# Fitting a minibinder to the helices of a CinA domain

How does a small protein grip a surface where greasy and charged groups sit side by side? On the CinA C-terminal domain-containing protein from Bacteria division WOR-3, the site spans two helices and the chain's N-terminus, mixing valine, leucine and tyrosine with arginine, lysine and glutamate. Covering the first group excludes water usefully, while covering the second can leave charges without partners.

Target: MIQKAVRAALARQLIRKKLTISVCESCTGGMLSSMITDRPGSSKYFVGGVIAYSNEVKRNVVGVKPATLRKHGSVSAEVVVEMARGVRRKLVADIGIAITGIAGPTGGSKKKPVGLVYLGVASRHRVSVKRLLLKGSRDTIRKRACLEALYMVTSCL

Starting binder: NFKKNVKKLRELYEKYYGTGKPMPPKDAKEAHDTLMDILLDFDDAPEEEKKEFLALAKKYGIKVPFN

This is the structural model for those sequences.
Amino acid sequence: MIQKAVRAALARQLIRKKLTISVCESCTGGMLSSMITDRPGSSKYFVGGVIAYSNEVKRNVVGVKPATLRKHGSVSAEVVVEMARGVRRKLVADIGIAITGIAGPTGGSKKKPVGLVYLGVASRHRVSVKRLLLKGSRDTIRKRACLEALYMVTSCL
Amino acid sequence: NFKKNVKKLRELYEKYYGTGKPMPPKDAKEAHDTLMDILLDFDDAPEEEKKEFLALAKKYGIKVPFN
Repeated sequence: MIQKAVRAALARQLIRKKLTISVCESCTGGMLSSMITDRPGSSKYFVGGVIAYSNEVKRNVVGVKPATLRKHGSVSAEVVVEMARGVRRKLVADIGIAITGIAGPTGGSKKKPVGLVYLGVASRHRVSVKRLLLKGSRDTIRKRACLEALYMVTSCL
Repeated sequence: NFKKNVKKLRELYEKYYGTGKPMPPKDAKEAHDTLMDILLDFDDAPEEEKKEFLALAKKYGIKVPFN
């Protein structure tokens, strides 16, 4: 994995502050969790994650509200907030990190094109959300979403 | 390409440095995307190019998680 410096910095900050993280991934399919766990000793701060690929898993495992999914769709600021908060609570972590988006090459629409990604970072006291419109192949979009999530988390500490 | 991206990032920040004007949204997005490309390649870059990037980040207050 190519972002060792960013992951190392995140690890140092989490260990120093005695904070734990959990993740809820959709379009990235476990790639963010894999990047985090590639670093030896990640169990000191990484609790685990949920690959909430279907709406059923978002509802039943992570606790995303049916009304939110119905009103805003799975790729939305509102759903990513609930994914981040839900995984934080369910896995009993200090921080929940969530990604939902459309990696392509199909699945986009005029309103929600391929490359649309929402990131969420939730702690006990606040939530941060970021909307991205990423370019490239399915693989590129997924990798960039993971890097952006790591950068966002480090910026929130 | 690491060196090319560092040059591109410098040019974007230098364009607005000392003007009193914030970087326009289009250029700010380009700067962020360029920063992400730099971070993707950082681990494999020559040490001299890493030093150049870190000096640039320090000069312009660019948030870098490992600085």

The 67-residue binder meets this site with its second helix and C-terminal loop. All structures here are computed, and each change's effect is inferred from prediction rather than measured. Every mutant is built on and compared with the reference, the best design so far.

## 1. Phe66 to Glu

In the binder's terminal loop, Phe66 rests against the target's Ala5 and Val6. Changing it to Glu is expected to reduce affinity. No reliable binding pose emerges, probably because a carboxylate is a poor cover for two small hydrocarbon side chains.

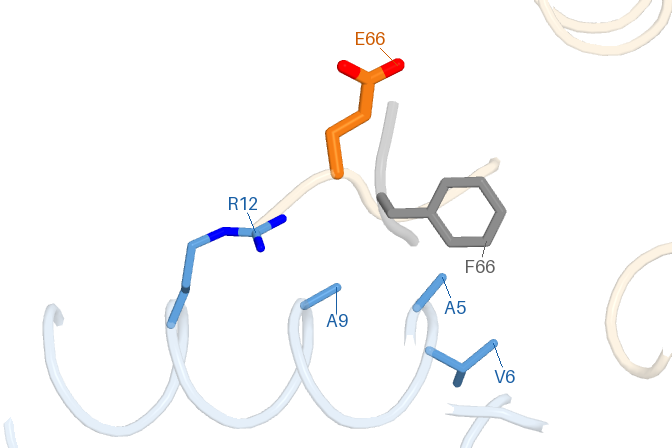
Phe66 to Glu, overlaid on the reference pose near Ala5 and Val6, with the old side chain gray, the new one orange and target residues blue. Dashes in these pictures mark polar contacts in a single prediction; a bond that most other predictions lack is treated as absent in the text.

## 2. Pro65 to Lys

Next door, binder Pro65 nestles against the target's Val6, Tyr151 and Thr154. Lys is predicted to be strongly deleterious, leaving the complex's arrangement uncertain. Proline's compact ring may both fill this spot and stiffen the loop, jobs that suit a flexible, charged chain badly.

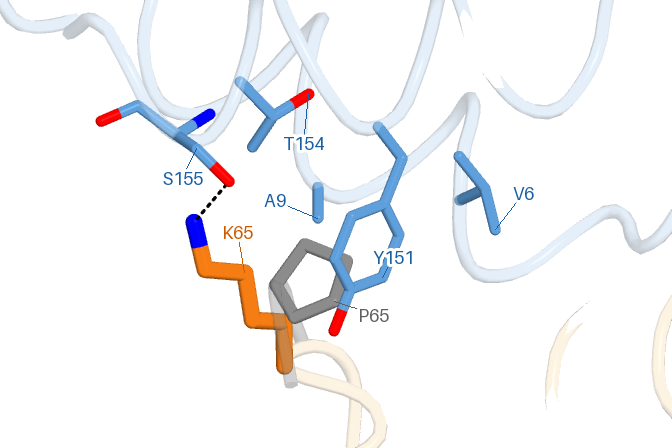
Pro65 to Lys beside target Val6, Tyr151 and Thr154.

## 3. Leu35 to Ile

Leu35, on the binder's second helix, leans on target Tyr151. Its isomer Ile is expected to reduce affinity. Ile35 finds no lasting contact, and binder His32, Leu39 and Phe42 each lose one. Branching closer to the backbone probably spoils the reach to Tyr151 and unsettles the helix.

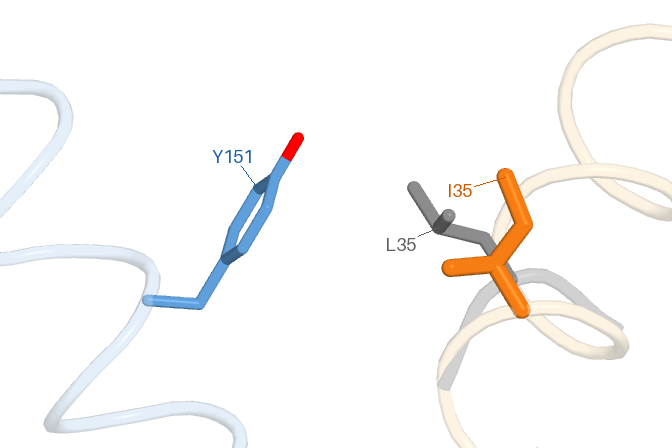
Leu35 to Ile beside target Tyr151.

## 4. Met36 to Gly

Binder Met36 lies across the target's Arg144, Leu147, Glu148 and Tyr151. With Gly in its place, predicted affinity falls sharply and no dependable pose remains. Removing the side chain likely hollows out the middle of the interface, and glycine also tends to destabilize helices.

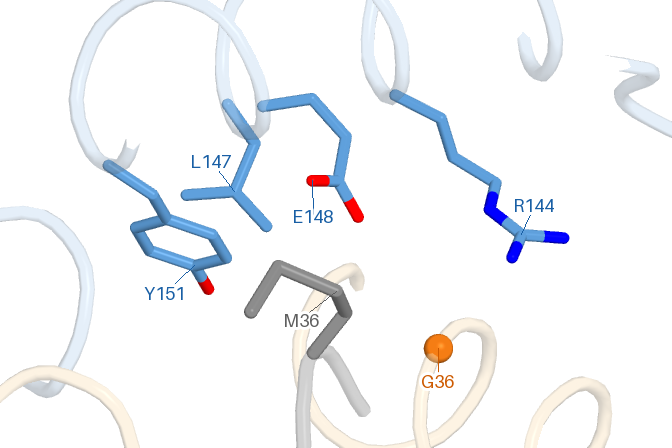
Met36 to Gly among target Arg144, Leu147, Glu148 and Tyr151.

## 5. Phe42 to Tyr

Farther along the binder helix, Phe42 touches target Ala5. Adding a hydroxyl to make Tyr is predicted to be beneficial, and this mutant becomes the reference. The ring still meets Ala5, while binder Pro65 loses touch with Val6. No new hydrogen bond appears, so the contacts leave the gain unexplained.

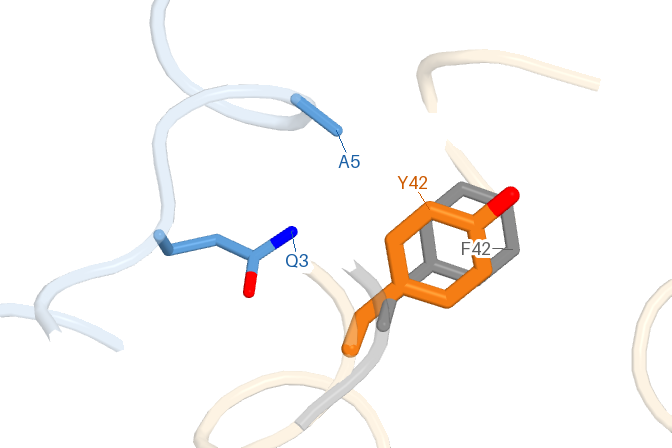
Phe42 to Tyr near target Gln3 and Ala5.

## 6. Lys63 to Ala

Lys63 in the binder loop hydrogen-bonds to target Tyr151 through its backbone, while its side chain lies against target Ser155 and bonds to that residue's backbone. Trimming it to Ala is expected to reduce affinity greatly. The Tyr151 bond survives, but the Ser155 contacts vanish, and binder His32, Leu35 and Leu39 each shed a packing contact. The lysine may help seat the whole binder.

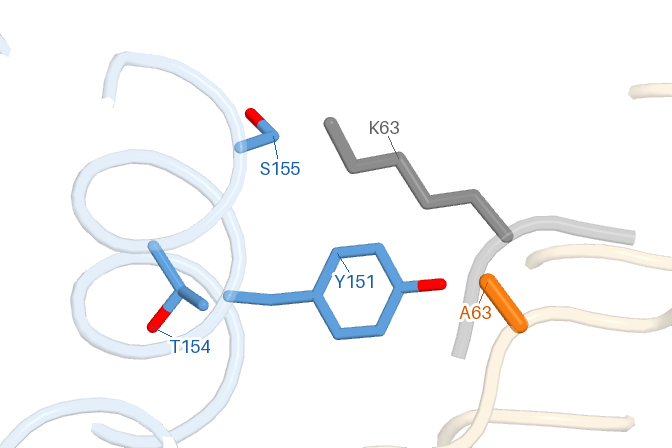
Lys63 to Ala near target Tyr151, Thr154 and Ser155.

## 7. Leu40 to Gln

In the reference, binder Leu40 sits against the target's Arg144 and Leu147. Gln is expected to enhance affinity, so it is carried forward alongside Tyr42. The amide hydrogen-bonds to Arg144, as does the backbone of binder Asp33, although Leu39 loses contact with Leu147. Engaging the arginine more fully seems to outweigh the lost hydrophobic packing.

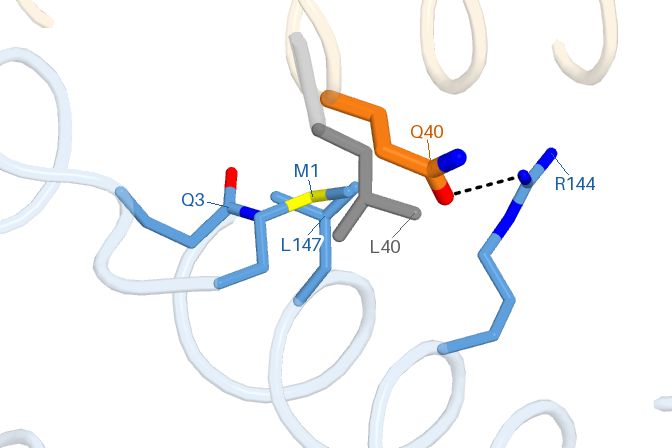
Leu40 to Gln near target Arg144 and Leu147.

## 8. Asp43 to Arg

Binder Asp43 tucks against the target's Gln3 and Lys4, hydrogen-bonding to the backbone of both and of Ala5. Reversing its charge with Arg is predicted to be highly deleterious, and no convincing pose results. A target helix begins here, exposing backbone NH groups that a carboxylate can cap and arginine cannot.

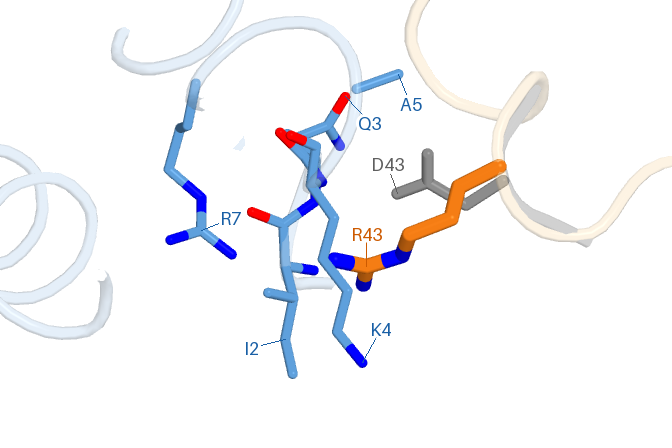
Asp43 to Arg, overlaid on the reference pose near target Gln3, Lys4 and Ala5.

## 9. Pro65 to His

Binder Pro65 now contacts the target's Tyr151 and Thr154, with a backbone hydrogen bond to Gln13. A large loss of affinity is expected with His, and the binder cannot be placed reliably. Histidine's flat, polar ring does not constrain the backbone, which may be why it cannot stand in for proline.

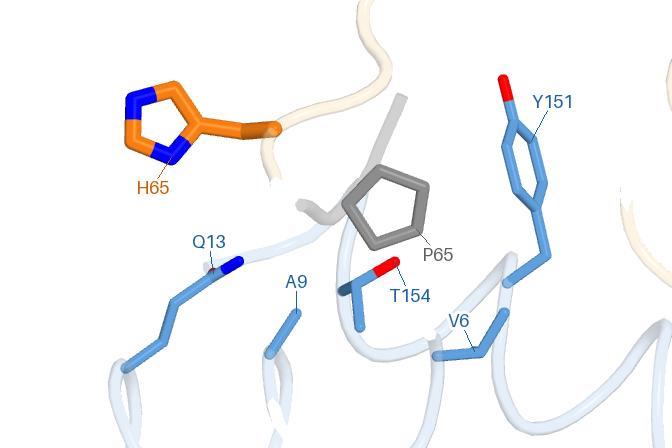
Pro65 to His, overlaid on the reference pose near target Gln13, Tyr151 and Thr154.

## 10. Pro65 to Asn

The same proline, lodged against target Tyr151 and Thr154, becomes the small, polar Asn. This is predicted to be deleterious. The Asn65 backbone bonds to target Arg12 and binder Phe66 gains contact with Ala9, but the packing at position 65 and the Lys63 bond to Tyr151 disappear. Without proline, the loop apparently slips.

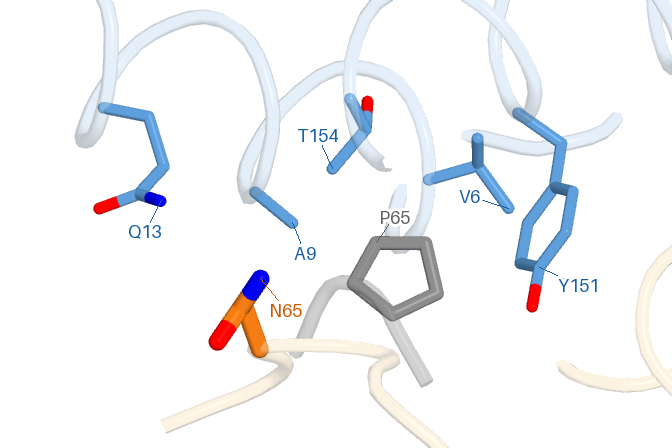
Pro65 to Asn near target Ala9, Tyr151 and Thr154.

## 11. Asp33 to Ser, Asp41 to Gly and Phe66 to Leu

Binder Asp33 bonds through its backbone to target Arg144 and lies near the like-charged Glu148. Asp41 has no regular target partner, and Phe66 covers Ala5 and Val6. Changing them to Ser, Gly and Leu, respectively, is expected to reduce affinity substantially.

Ser33 only grazes Arg144, Gly41 stays clear of the target, and Leu66 keeps both of phenylalanine's partners. A lost bond, a looser helix or a smaller hydrophobic cover could each contribute, and this mutant cannot separate them.

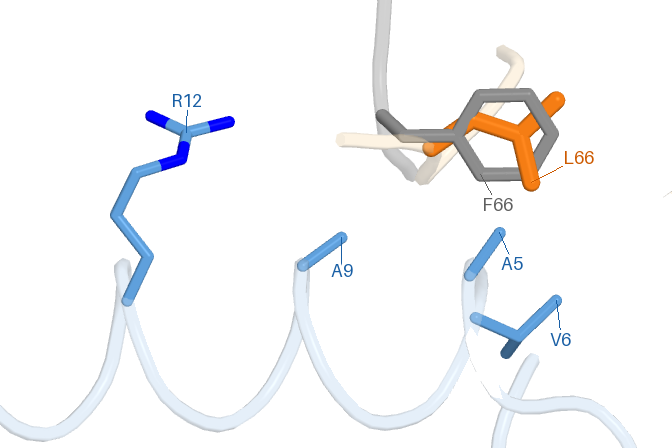
Phe66 to Leu beside target Ala5 and Val6.

## 12. Gln40 to Asn

Binder Gln40 hydrogen-bonds to target Arg144. Shortening it by one carbon to Asn is expected to reduce affinity. The amide turns to target Gln3 instead, and the Asp33 backbone bond to Arg144 also goes. Reaching the arginine appears to matter more than simply being polar.

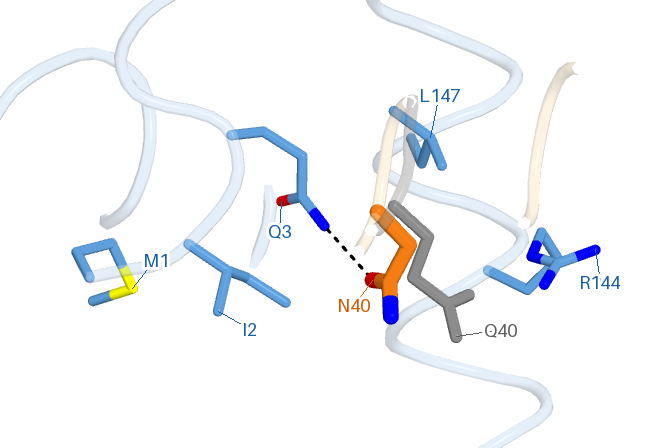
Gln40 to Asn near target Gln3 and Arg144.

## 13. Gln40 to Phe, Asp41 to Asn and Leu56 to Ala

Here Phe replaces binder Gln40, the partner of target Arg144. Asp41 becomes Asn, and Leu56 in the third helix becomes Ala; neither of those two normally touches the target. The combination is predicted to be beneficial and becomes the reference.

Phe40 spreads across the target's Ile2, Lys143, Arg144 and Leu147, and binder Leu39 regains Leu147, while Asp33 and Met36 lose their Arg144 contacts. Asn41 and Ala56 remain off the interface. The broad aromatic contact is a plausible source of the gain, but no change is tested alone.

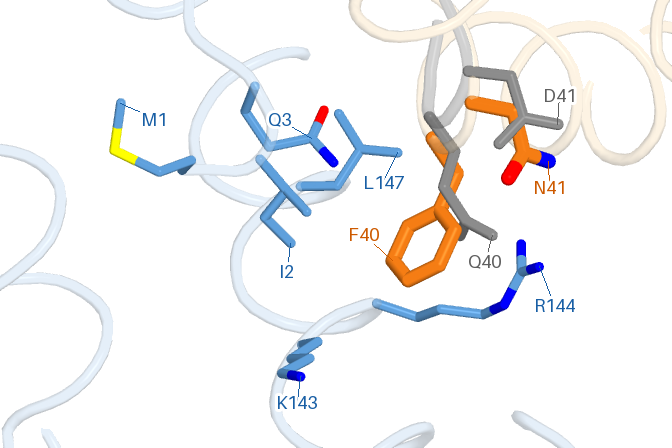
Gln40 to Phe and Asp41 to Asn near target Ile2, Lys143, Arg144 and Leu147.

## 14. Met36 to Asp, Phe40 to Tyr and Pro65 to Phe

Binder Met36 covers the target's Leu147, Glu148 and Tyr151, Phe40 occupies the patch around Ile2 and Arg144, and Pro65 meets Tyr151 and Thr154. Swapping in Asp, Tyr and Phe, respectively, is predicted to be severely deleterious, with no trustworthy pose. An acid beside Glu148 and the missing proline are both suspects, so little can be concluded about Tyr40.

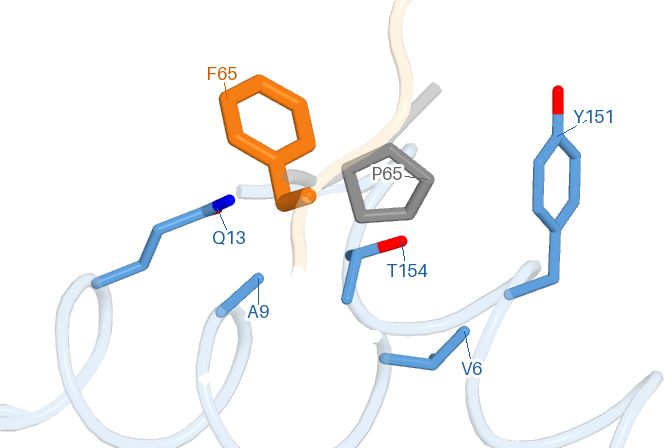
Pro65 to Phe, overlaid on the reference pose near target Tyr151 and Thr154.

## 15. Met36 to Lys

Lys alone replaces binder Met36, which lies over target Leu147, Glu148 and Tyr151. Affinity is expected to drop steeply, and the pose becomes uncertain. Although lysine could in principle pair with Glu148, this position seems to need an uncharged chain that packs against all three residues.

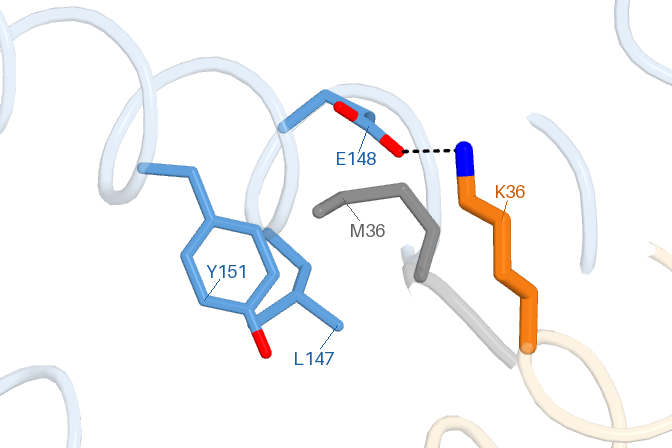
Met36 to Lys beside target Leu147, Glu148 and Tyr151.

## 16. Phe66 to Arg

Binder Phe66, still covering target Ala5 and Val6, becomes Arg. The prediction is strongly deleterious. Arg66 gives up that packing and makes only a backbone hydrogen bond to target Arg12, while binder Tyr42, Asp43 and Pro65 each lose a contact. Together with the Glu mutant, this suggests that the patch disfavors either charge.

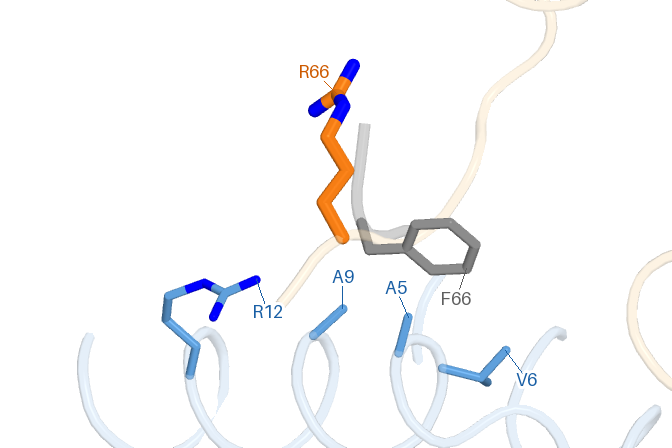
Phe66 to Arg near target Ala5, Val6 and Arg12.

## 17. Met36 to Arg, Asp37 to Asn and Phe66 to Tyr

Binder Met36 rests on target Leu147, Glu148 and Tyr151, Asp37 forms a salt bridge with Arg144, and Phe66 shields Ala5 and Val6. Changing them to Arg, Asn and Tyr, respectively, is expected to reduce affinity markedly. No credible pose forms. A charge at position 36 echoes the Lys mutant, but the neutralized aspartate or the added hydroxyl may share responsibility.

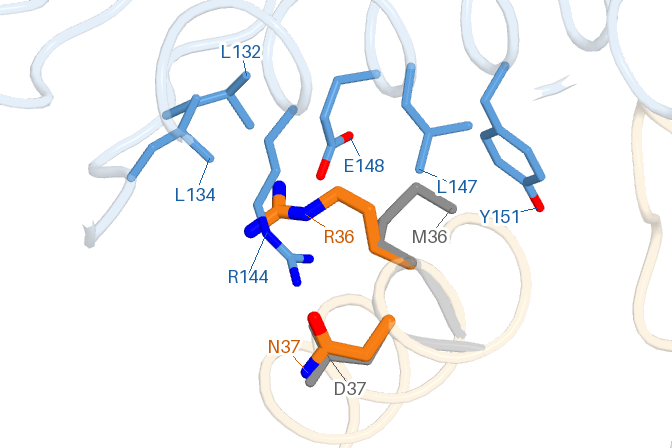
Met36 to Arg and Asp37 to Asn, overlaid on the reference pose near target Arg144, Leu147, Glu148 and Tyr151.

## 18. Asp43 to Tyr

Binder Asp43, which bonds to the backbone of target Gln3, Lys4 and Ala5, becomes Tyr. This is predicted to be very deleterious. Tyr43 leans on target Met1 without making those bonds, and binder Met36, Tyr42 and Pro65 each lose a contact. As with Arg, a bulky side chain seems unable to replace the helix cap.

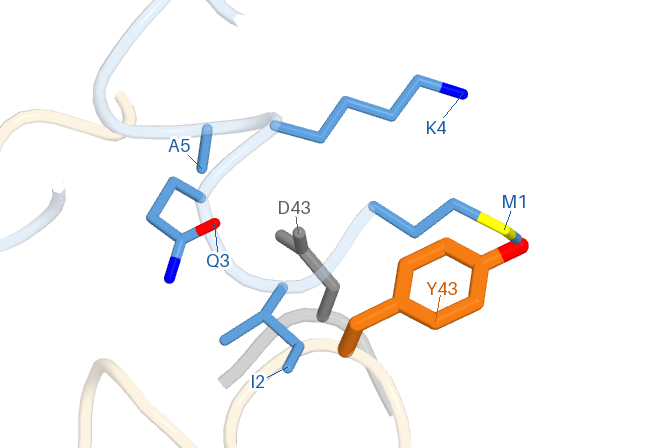
Asp43 to Tyr near target Met1, Gln3, Lys4 and Ala5.

## What this target wants

The best design is mutant 13, which carries Phe40, Asn41, Tyr42 and Ala56. Its interface is confidently modelled, and it is expected to bind much more strongly than the starting design.

Its sequence: NFKKNVKKLRELYEKYYGTGKPMPPKDAKEAHDTLMDILFNYDDAPEEEKKEFLAAAKKYGIKVPFN

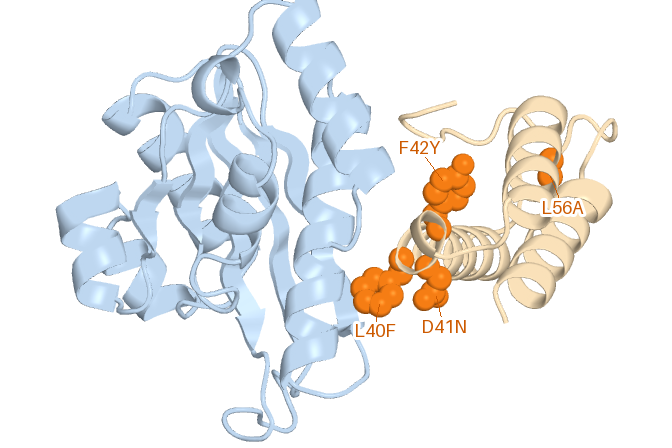
The final complex, with the target pale blue, the binder pale orange and side chains that differ from the start as orange spheres.

The predictions favor a hydrophobic core of binder Leu35, Met36 and Leu39 over the target's Leu147 and Tyr151. Position 40 does well with a side chain that engages Arg144, either Gln by hydrogen bonding or, alongside two other changes, Phe by broad packing. Tyr is preferred to Phe at 42. In the loop, Lys63, a rigid Pro65 against Tyr151 and Thr154, and a hydrophobic Phe66 over Ala5 and Val6 all appear worth keeping.

Among polar contacts, the clearest predicted need is a short acid at binder position 43 to cap the target's first helix. Binder His32 bonds to Lys130 and Glu148, and Asp37 pairs with Arg144, though neither is tested alone. The predictions argue against Ile at 35, Gly or charge at 36, Asn at 40, bulk at 43, Ala at 63, replacing Pro65, and either charge at 66.